Nanobody variants against the major curlin subunit

The target was the major curlin subunit of Escherichia coli O157:H7, with the sequence: GVVPQYGGGGGNHGGGGNNSGPNSELNIYQYGGGNSALALQADARNSDLTITQHGGGNGADVGQGSDDSSIDLTQRGFGNSATLDQWNGKDSHMTVKQFGGGNGAAVDQTASNSTVNVTQVGFGNNATAHQY

The starting nanobody, numbered sequentially rather than by an antibody scheme, was: DVQLVESGGGLVQPGGSLRLSCAASGFTISDYNMGWFRQAPGKEREFIGAIDGGSGKTFYAISEKGRFTISRDNSKNTLYLQMNSLRPEDTAVYYCAKTKYPYGFSLRRWVYWGQGTLVTVSS

The two are predicted to dock like this:
Amino acid sequence: GVVPQYGGGGGNHGGGGNNSGPNSELNIYQYGGGNSALALQADARNSDLTITQHGGGNGADVGQGSDDSSIDLTQRGFGNSATLDQWNGKDSHMTVKQFGGGNGAAVDQTASNSTVNVTQVGFGNNATAHQY
Amino acid sequence: DVQLVESGGGLVQPGGSLRLSCAASGFTISDYNMGWFRQAPGKEREFIGAIDGGSGKTFYAISEKGRFTISRDNSKNTLYLQMNSLRPEDTAVYYCAKTKYPYGFSLRRWVYWGQGTLVTVSS
């Protein structure tokens, strides 16, 4: 997959006045075979994006453009699919869990100070959530 | 029919500036997310940044922050990319893109593309 990242992770001794990079993390963990993940962080300051895929044939397409925000996607099983966008917000939190097979989720979150949770367990479940 | 036509590419010396234009037709650019991508020879297509249709807020990939500015003129249905402090590594074909739906910017949502305009940065 494609993993665009923020540059300049110079915050370790972070007291310097000219830290130029956002303090964000993008983590992709893939266990098994045939899993695919596309993740993009753009202007997502102090934000975390984590994708964990366990099994096979799972797919994720995740975009984060909100500050002080989090996205946590867990896919466990086979053929689960998620398209997640967290955009134009601040202090926004999204958790998506797909356990089983063939589950699909599409989530768009632009609301600030807000949380979206989606949990799918089983086979062939579909969820669409828009939080503005 | 959706059409996106990029223009303004060319040869520029390092340190120079260039402004690219993307003329859109078949839709109203303020109703969708619009973005810029580039592809250097032998490389995969790379996200530069996007503008949210409704709010006009811009979002940039980290490597280009501070040198590139996305703007639009809704009355001309035109998207712009202002590129400053150009480097040889900025040499690429630059593409304007539109999302399928009025929301989201995750990578697979970009489904309409222009033909591209070549930018060459060299002495």

All structures and effects on binding described here were computed, and none was measured.

The first variant, p.Phe105Met, changed a CDR3 residue whose ring lay against target Leu40, Gly63, Gln64, Gly65 and Trp87, and whose backbone hydrogen-bonded to target Asp85. It gave a slight predicted gain over the start and became the baseline, the design on which further swaps were made. Met105 kept the Asp85 bond and the Trp87 contact but gave up the rest. The pose shifted, separating binder Asp52 from target Trp87 and binder Ile62 from target Pro22. A flexible side chain may have let the loop settle more comfortably, but the contacts alone did not explain the gain.

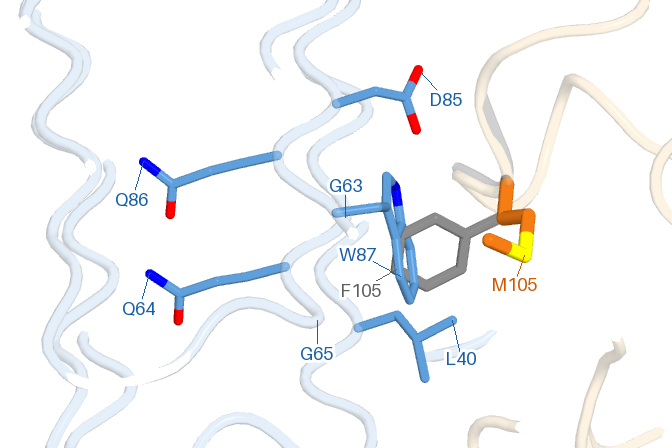
The p.Phe105Met swap, with the old side chain in gray, the new one in orange, and target residues including Leu40, Asp85 and Trp87 in blue. In every panel, a dashed line is a polar contact in that particular model; the description keeps to bonds found in a majority of the models.

The swap p.Trp110Gly removed a CDR3 side chain that had no stable contact with the target. A large predicted loss followed, and the baseline was kept. The nanobody could no longer be placed reliably on the target. Trp110 may have supported the loop's shape from within the binder, which a flexible glycine would do poorly.

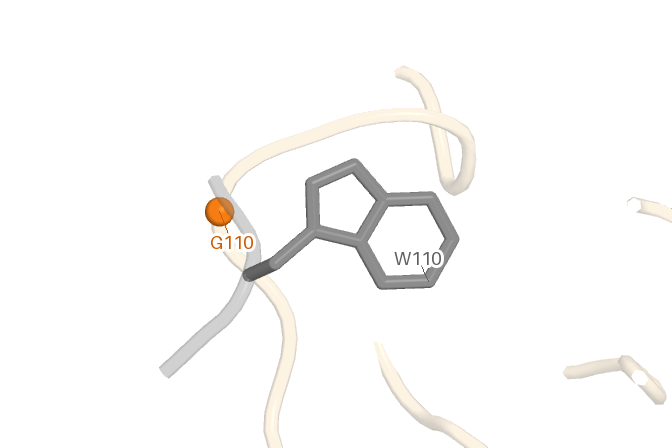
The p.Trp110Gly swap, with no target residue near enough to draw.

In p.Gly104Lys, a long, positive side chain replaced a CDR3 glycine that only grazed target Asp85 and Asp108. The variant was dropped after a large predicted loss. No dependable binding mode emerged, despite the nearby acidic residues. The loop may have needed glycine's small size or its unusual range of backbone angles.

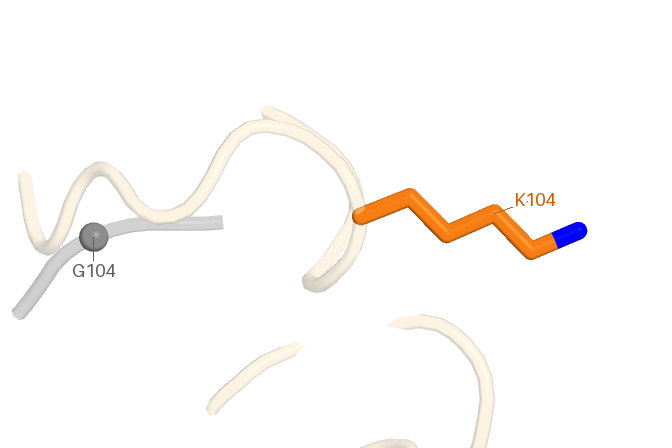
The p.Gly104Lys swap, with the old binder overlaid on the new pose and no target residue in range.

The next variant paired p.Tyr103Lys with p.Leu107Phe in CDR3. Tyr103 had rested against target Asp108 and His130, while Leu107 had touched target Leu38 and Leu40 and made a backbone hydrogen bond to target Asp61. Together the swaps produced a large predicted loss, and neither was kept. The pose became uncertain. A rigid ring might have fitted the leucine patch badly, or lysine might have been a poor substitute for tyrosine, but the effects could not be separated.

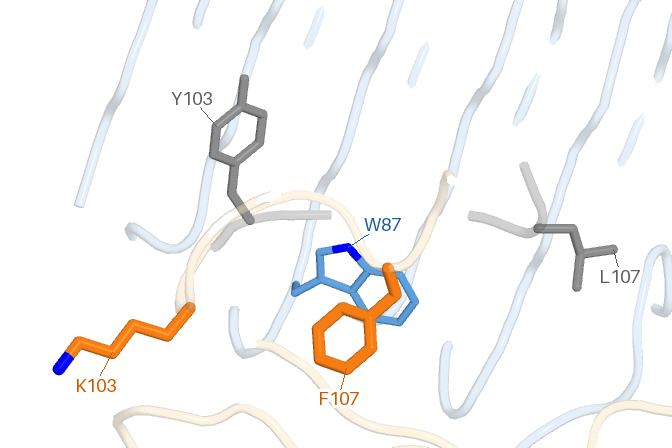
The p.Tyr103Lys and p.Leu107Phe swaps with target Trp87, the old binder overlaid on the new pose.

Ser106 in CDR3, changed by p.Ser106Asn, had hydrogen-bonded to target Asp61 and Asp85, touched target Val62 and also bonded to Asp85 through its backbone. The predicted loss was large, so serine stayed. The model found no convincing placement for this variant. Asparagine can donate hydrogen bonds too, but its larger amide probably did not suit a site where a short hydroxyl reached both aspartates.

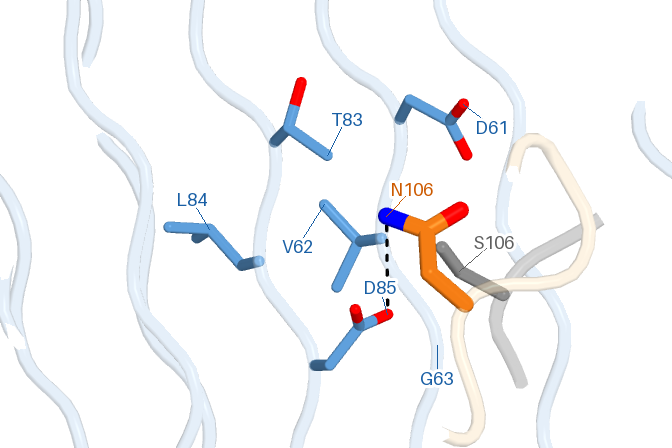
The p.Ser106Asn swap among target residues Asp61 to Gly63 and Thr83 to Asp85.

Another variant combined p.Phe59Trp and p.Gly104His. Phe59 in CDR2 had lain against target Gly65, Trp87 and Asn88, and Gly104 had made only marginal contact with target Asp85 and Asp108. This pair was set aside with a large predicted loss. Its pose was too uncertain for new contacts to be read. Given the lysine result, losing Gly104 could have been enough, which left the effect of Trp59 unknown.

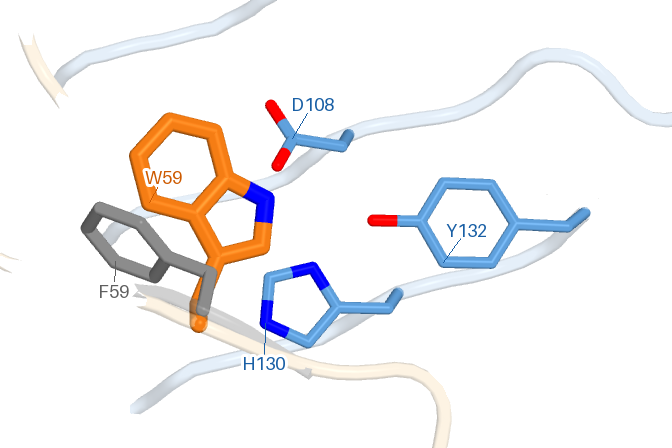
The p.Phe59Trp swap with target Asp108, His130 and Tyr132, the old binder overlaid on the new pose.

The swaps p.Asn33Pro and p.Tyr103Arg came next. Asn33 in CDR1 had no lasting target contact, whereas Tyr103 sat against target Asp108 and His130. The result was a predicted gain, and both swaps joined Met105 in the baseline. Arg103 lay against target Asp108 and Tyr132, and Pro33 stayed out of steady contact. As the pose shifted, binder Phe59 reached target Ala42 and left target Asn88. Arginine's charge may have suited the acidic Asp108, and proline may have stiffened CDR1, but neither swap was tested alone.

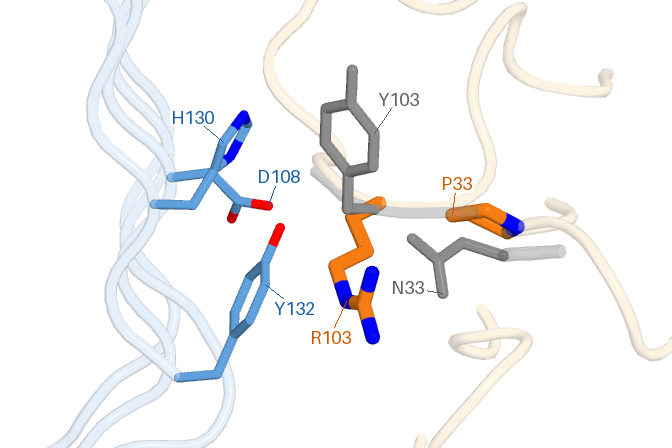
The p.Asn33Pro and p.Tyr103Arg swaps, with target Asp108, His130 and Tyr132.

With p.Pro102Ser, a CDR3 proline that made no consistent target contact became serine. The prediction was essentially unchanged, and the baseline stood. Ser102 did not engage the target either. Elsewhere, binder Glu46 met target Tyr6, binder Arg103 formed a salt bridge with target Asp108, and binder Phe59 traded target Ala42 for Asn88. These rearrangements apparently brought no net benefit.

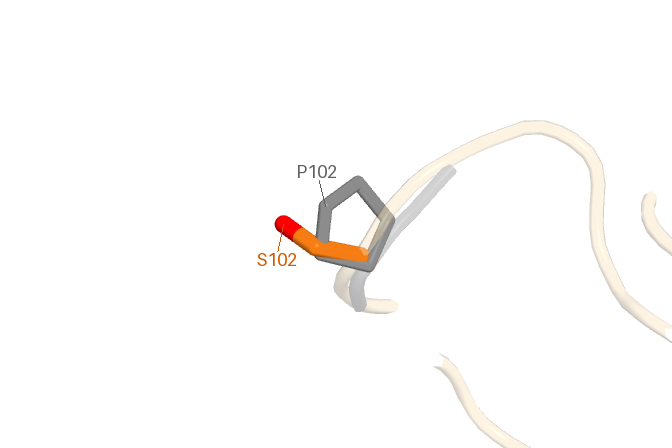
The p.Pro102Ser swap, with no target residue close enough to show.

Two CDR3 residues changed together in p.Ser106Phe and p.Arg108Asp. Ser106 had bridged target Asp61 and Asp85. Binder Arg108 had hydrogen-bonded to target Ser36, leaned on target Leu38 and Asp61, and bonded to Asp61 through its backbone. A large predicted loss ruled the pair out. No reliable pose remained. Phenylalanine removed the bridging hydroxyl and aspartate put negative charge beside an acidic surface, so either could have been responsible.

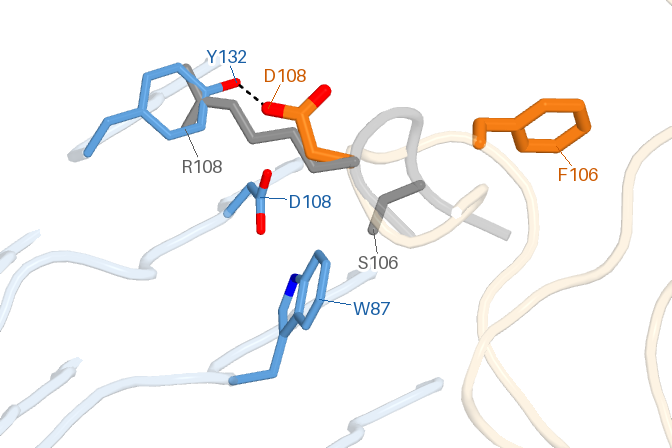
The p.Ser106Phe and p.Arg108Asp swaps with target Trp87, Asp108 and Tyr132, the old binder overlaid on the new pose.

The following variant joined p.Gly54Ile in CDR2 with p.Pro102Ser, at two positions without steady target contacts. It showed a slight predicted gain, and both swaps entered the baseline. Neither new residue held on to the target, so the contacts offered no explanation. Since Ser102 alone had been neutral, the benefit probably came from Ile54 or from the combination, perhaps through loop shape.

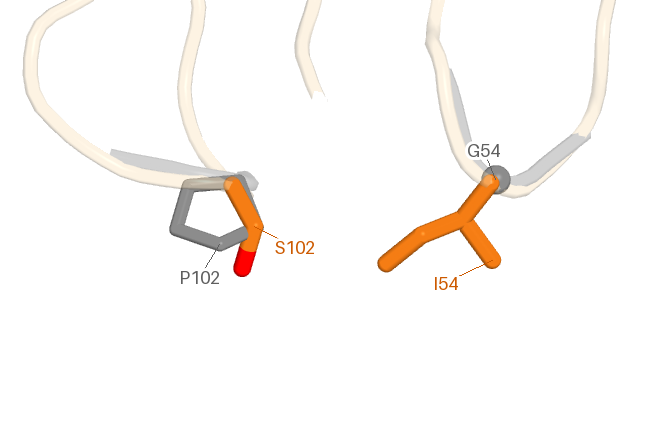
The p.Gly54Ile and p.Pro102Ser swaps, with no target residue within drawing range.

The reversion p.Pro33Asn was then tried with p.Leu107Gln. Pro33 had no regular partner on the target, while Leu107 now nestled against target Tyr6, Leu38 and Leu40 and kept its backbone bond to Asp61. The outcome was a large predicted loss, leaving the baseline as it was. The complex had no well-defined arrangement. A polar amide on a hydrophobic patch seemed the likelier cause, since earlier designs had docked with Asn33, although the reversion may have contributed.

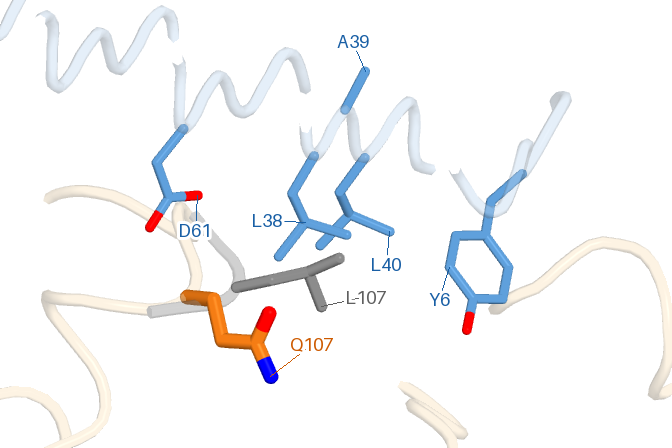
The p.Leu107Gln swap, with target Tyr6, Leu38, Ala39, Leu40 and Asp61.

In the variant carrying p.Lys57His and p.Gly104Arg, both old residues had only brushed the target, Lys57 of CDR2 at Asn88 and Gly104 at Asp85 and Trp87. It registered a large predicted loss and was discarded. Its placement on the target was unresolved. Another large side chain at position 104 may have disturbed the loop, and the role of His57 could not be judged separately.

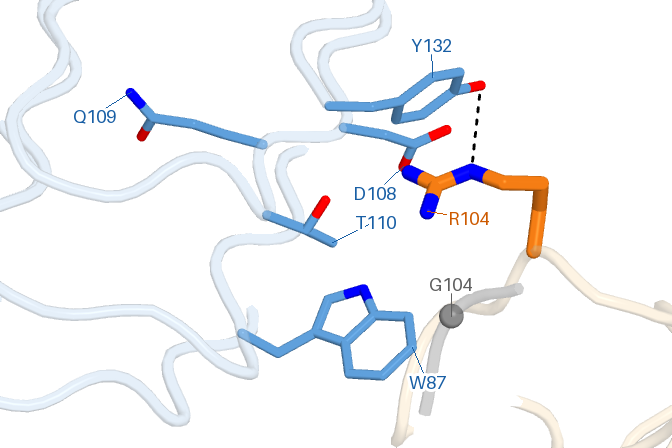
The p.Gly104Arg swap with target residues including Trp87, Asp108 and Tyr132, the old binder overlaid on the new pose.

The single swap p.Ser106Leu put a hydrophobic side chain where serine had hydrogen-bonded to target Asp61 and Asp85. It brought a large predicted loss and was not adopted. Here the pose could still be read: Leu106 touched target Asp61, Val62 and Asp85 but made none of serine's hydrogen bonds. Binder Asp52 and Ser55 lost their bonds to target Asn88, and binder Arg103 left target Asp108. New contacts from binder Phe47 to target Tyr6 and Ala42, and from binder Asp52 to target Trp87, did not compensate. Covering two carboxylates without giving them a hydrogen-bond partner was probably costly.

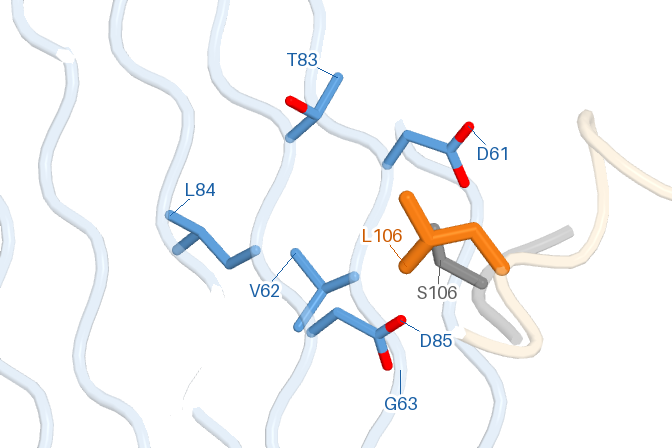
The p.Ser106Leu swap, with target residues including Asp61, Val62 and Asp85.

Next, p.Gly104Thr introduced a small, branched side chain at the glycine that skimmed target Asp85 and Trp87. Glycine was retained, because the predicted loss was large. No trustworthy pose was obtained. As threonine is uncharged and modest in size, the result suggested that tight space or backbone geometry mattered more here than charge.

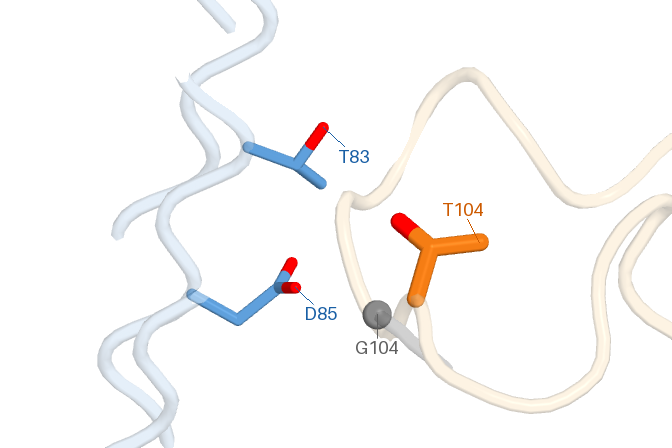
The p.Gly104Thr swap, with target Thr83 and Asp85.

The reversion p.Arg103Tyr was combined with p.Met105Arg. Arg103 had contacted target Asp108 and Tyr132, and Met105 had rested on target Trp87 with its backbone bonded to target Asp85. This gave a large predicted loss, and the baseline held. The nanobody lacked a clear docking position. Tyr103 had been compatible with earlier poses, so suspicion fell mainly on placing a charge at the nonpolar position 105, though that swap was not isolated.

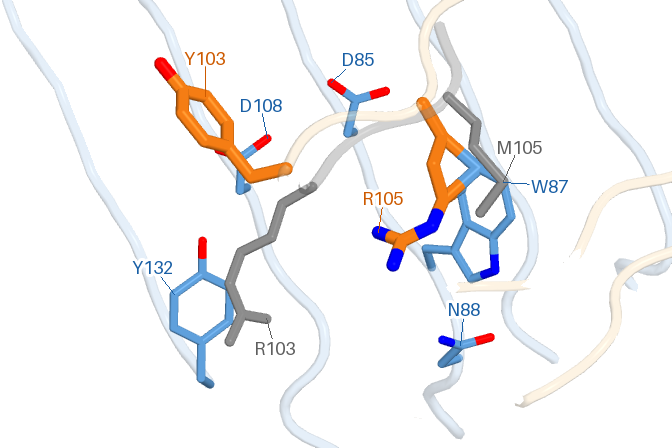
The p.Arg103Tyr and p.Met105Arg swaps, with target Asp85, Trp87, Asn88, Asp108 and Tyr132.

The swaps p.Phe59Val and p.Gly104Ile were made together. Phe59 had spanned target Ala42, Gly65, Trp87 and Asn88, while Gly104 had lightly touched target Asp85 and Trp87. A large predicted loss resulted, and neither was carried forward. The modelled pose was unreliable. Valine may have been too small to cover the ring's footprint, but replacing Gly104 could have accounted for the loss by itself.

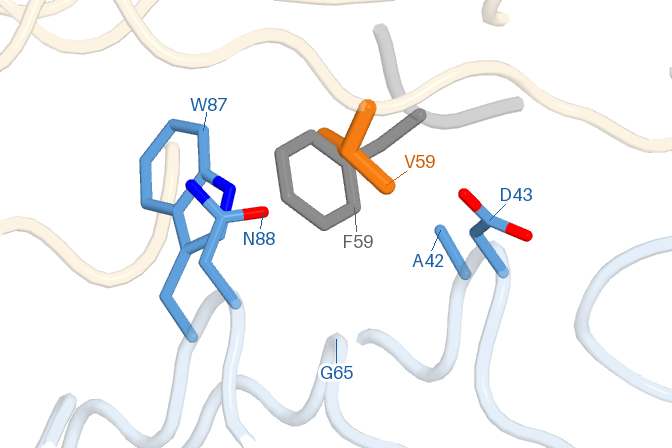
The p.Phe59Val swap, with target Ala42, Asp43, Gly65, Trp87 and Asn88.

The best design overall carried p.Asn33Pro, p.Gly54Ile, p.Pro102Ser, p.Tyr103Arg and p.Phe105Met. It showed a large predicted gain over the start, and its interface was modelled with confidence.

Its sequence was: DVQLVESGGGLVQPGGSLRLSCAASGFTISDYPMGWFRQAPGKEREFIGAIDGISGKTFYAISEKGRFTISRDNSKNTLYLQMNSLRPEDTAVYYCAKTKYSRGMSLRRWVYWGQGTLVTVSS

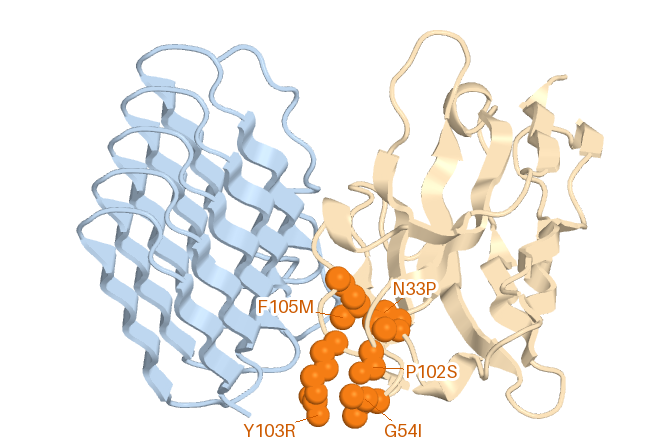
The whole final complex, with the target in pale blue, the binder in pale orange and the side chains that differ from the start as orange spheres.

The predictions favored a binder whose CDR3 lay across the target's strands, with backbone hydrogen bonds from binder positions 105 to 108 to target Asp61 and Asp85. The clearest preferences, supported by single swaps, were glycine at 104, serine at 106 to bridge the two aspartates, and tryptophan over glycine at 110 despite its lack of steady target contact. Position 105 accepted a nonpolar side chain against target Trp87, with methionine slightly ahead of phenylalanine.

Paired swaps and modelled contacts gave weaker support to leucine at 107 on the patch formed by target Tyr6, Leu38 and Leu40, and to arginines at 103, 108 and 109 beside target Asp108, Asp61 and Asp85, respectively. Outside CDR3, binder Phe59 covered the surface around target Trp87, binder Phe47 met target Leu40, binder Asp52 and Ser55 hydrogen-bonded to target Asn88, and the backbone of binder Tyr60 bonded to target Asp43. The predictions argued against adding a side chain at 104 or enlarging the one at 106 and, less firmly, against arginine at 105, a polar or aromatic residue at 107, and an acidic one at 108.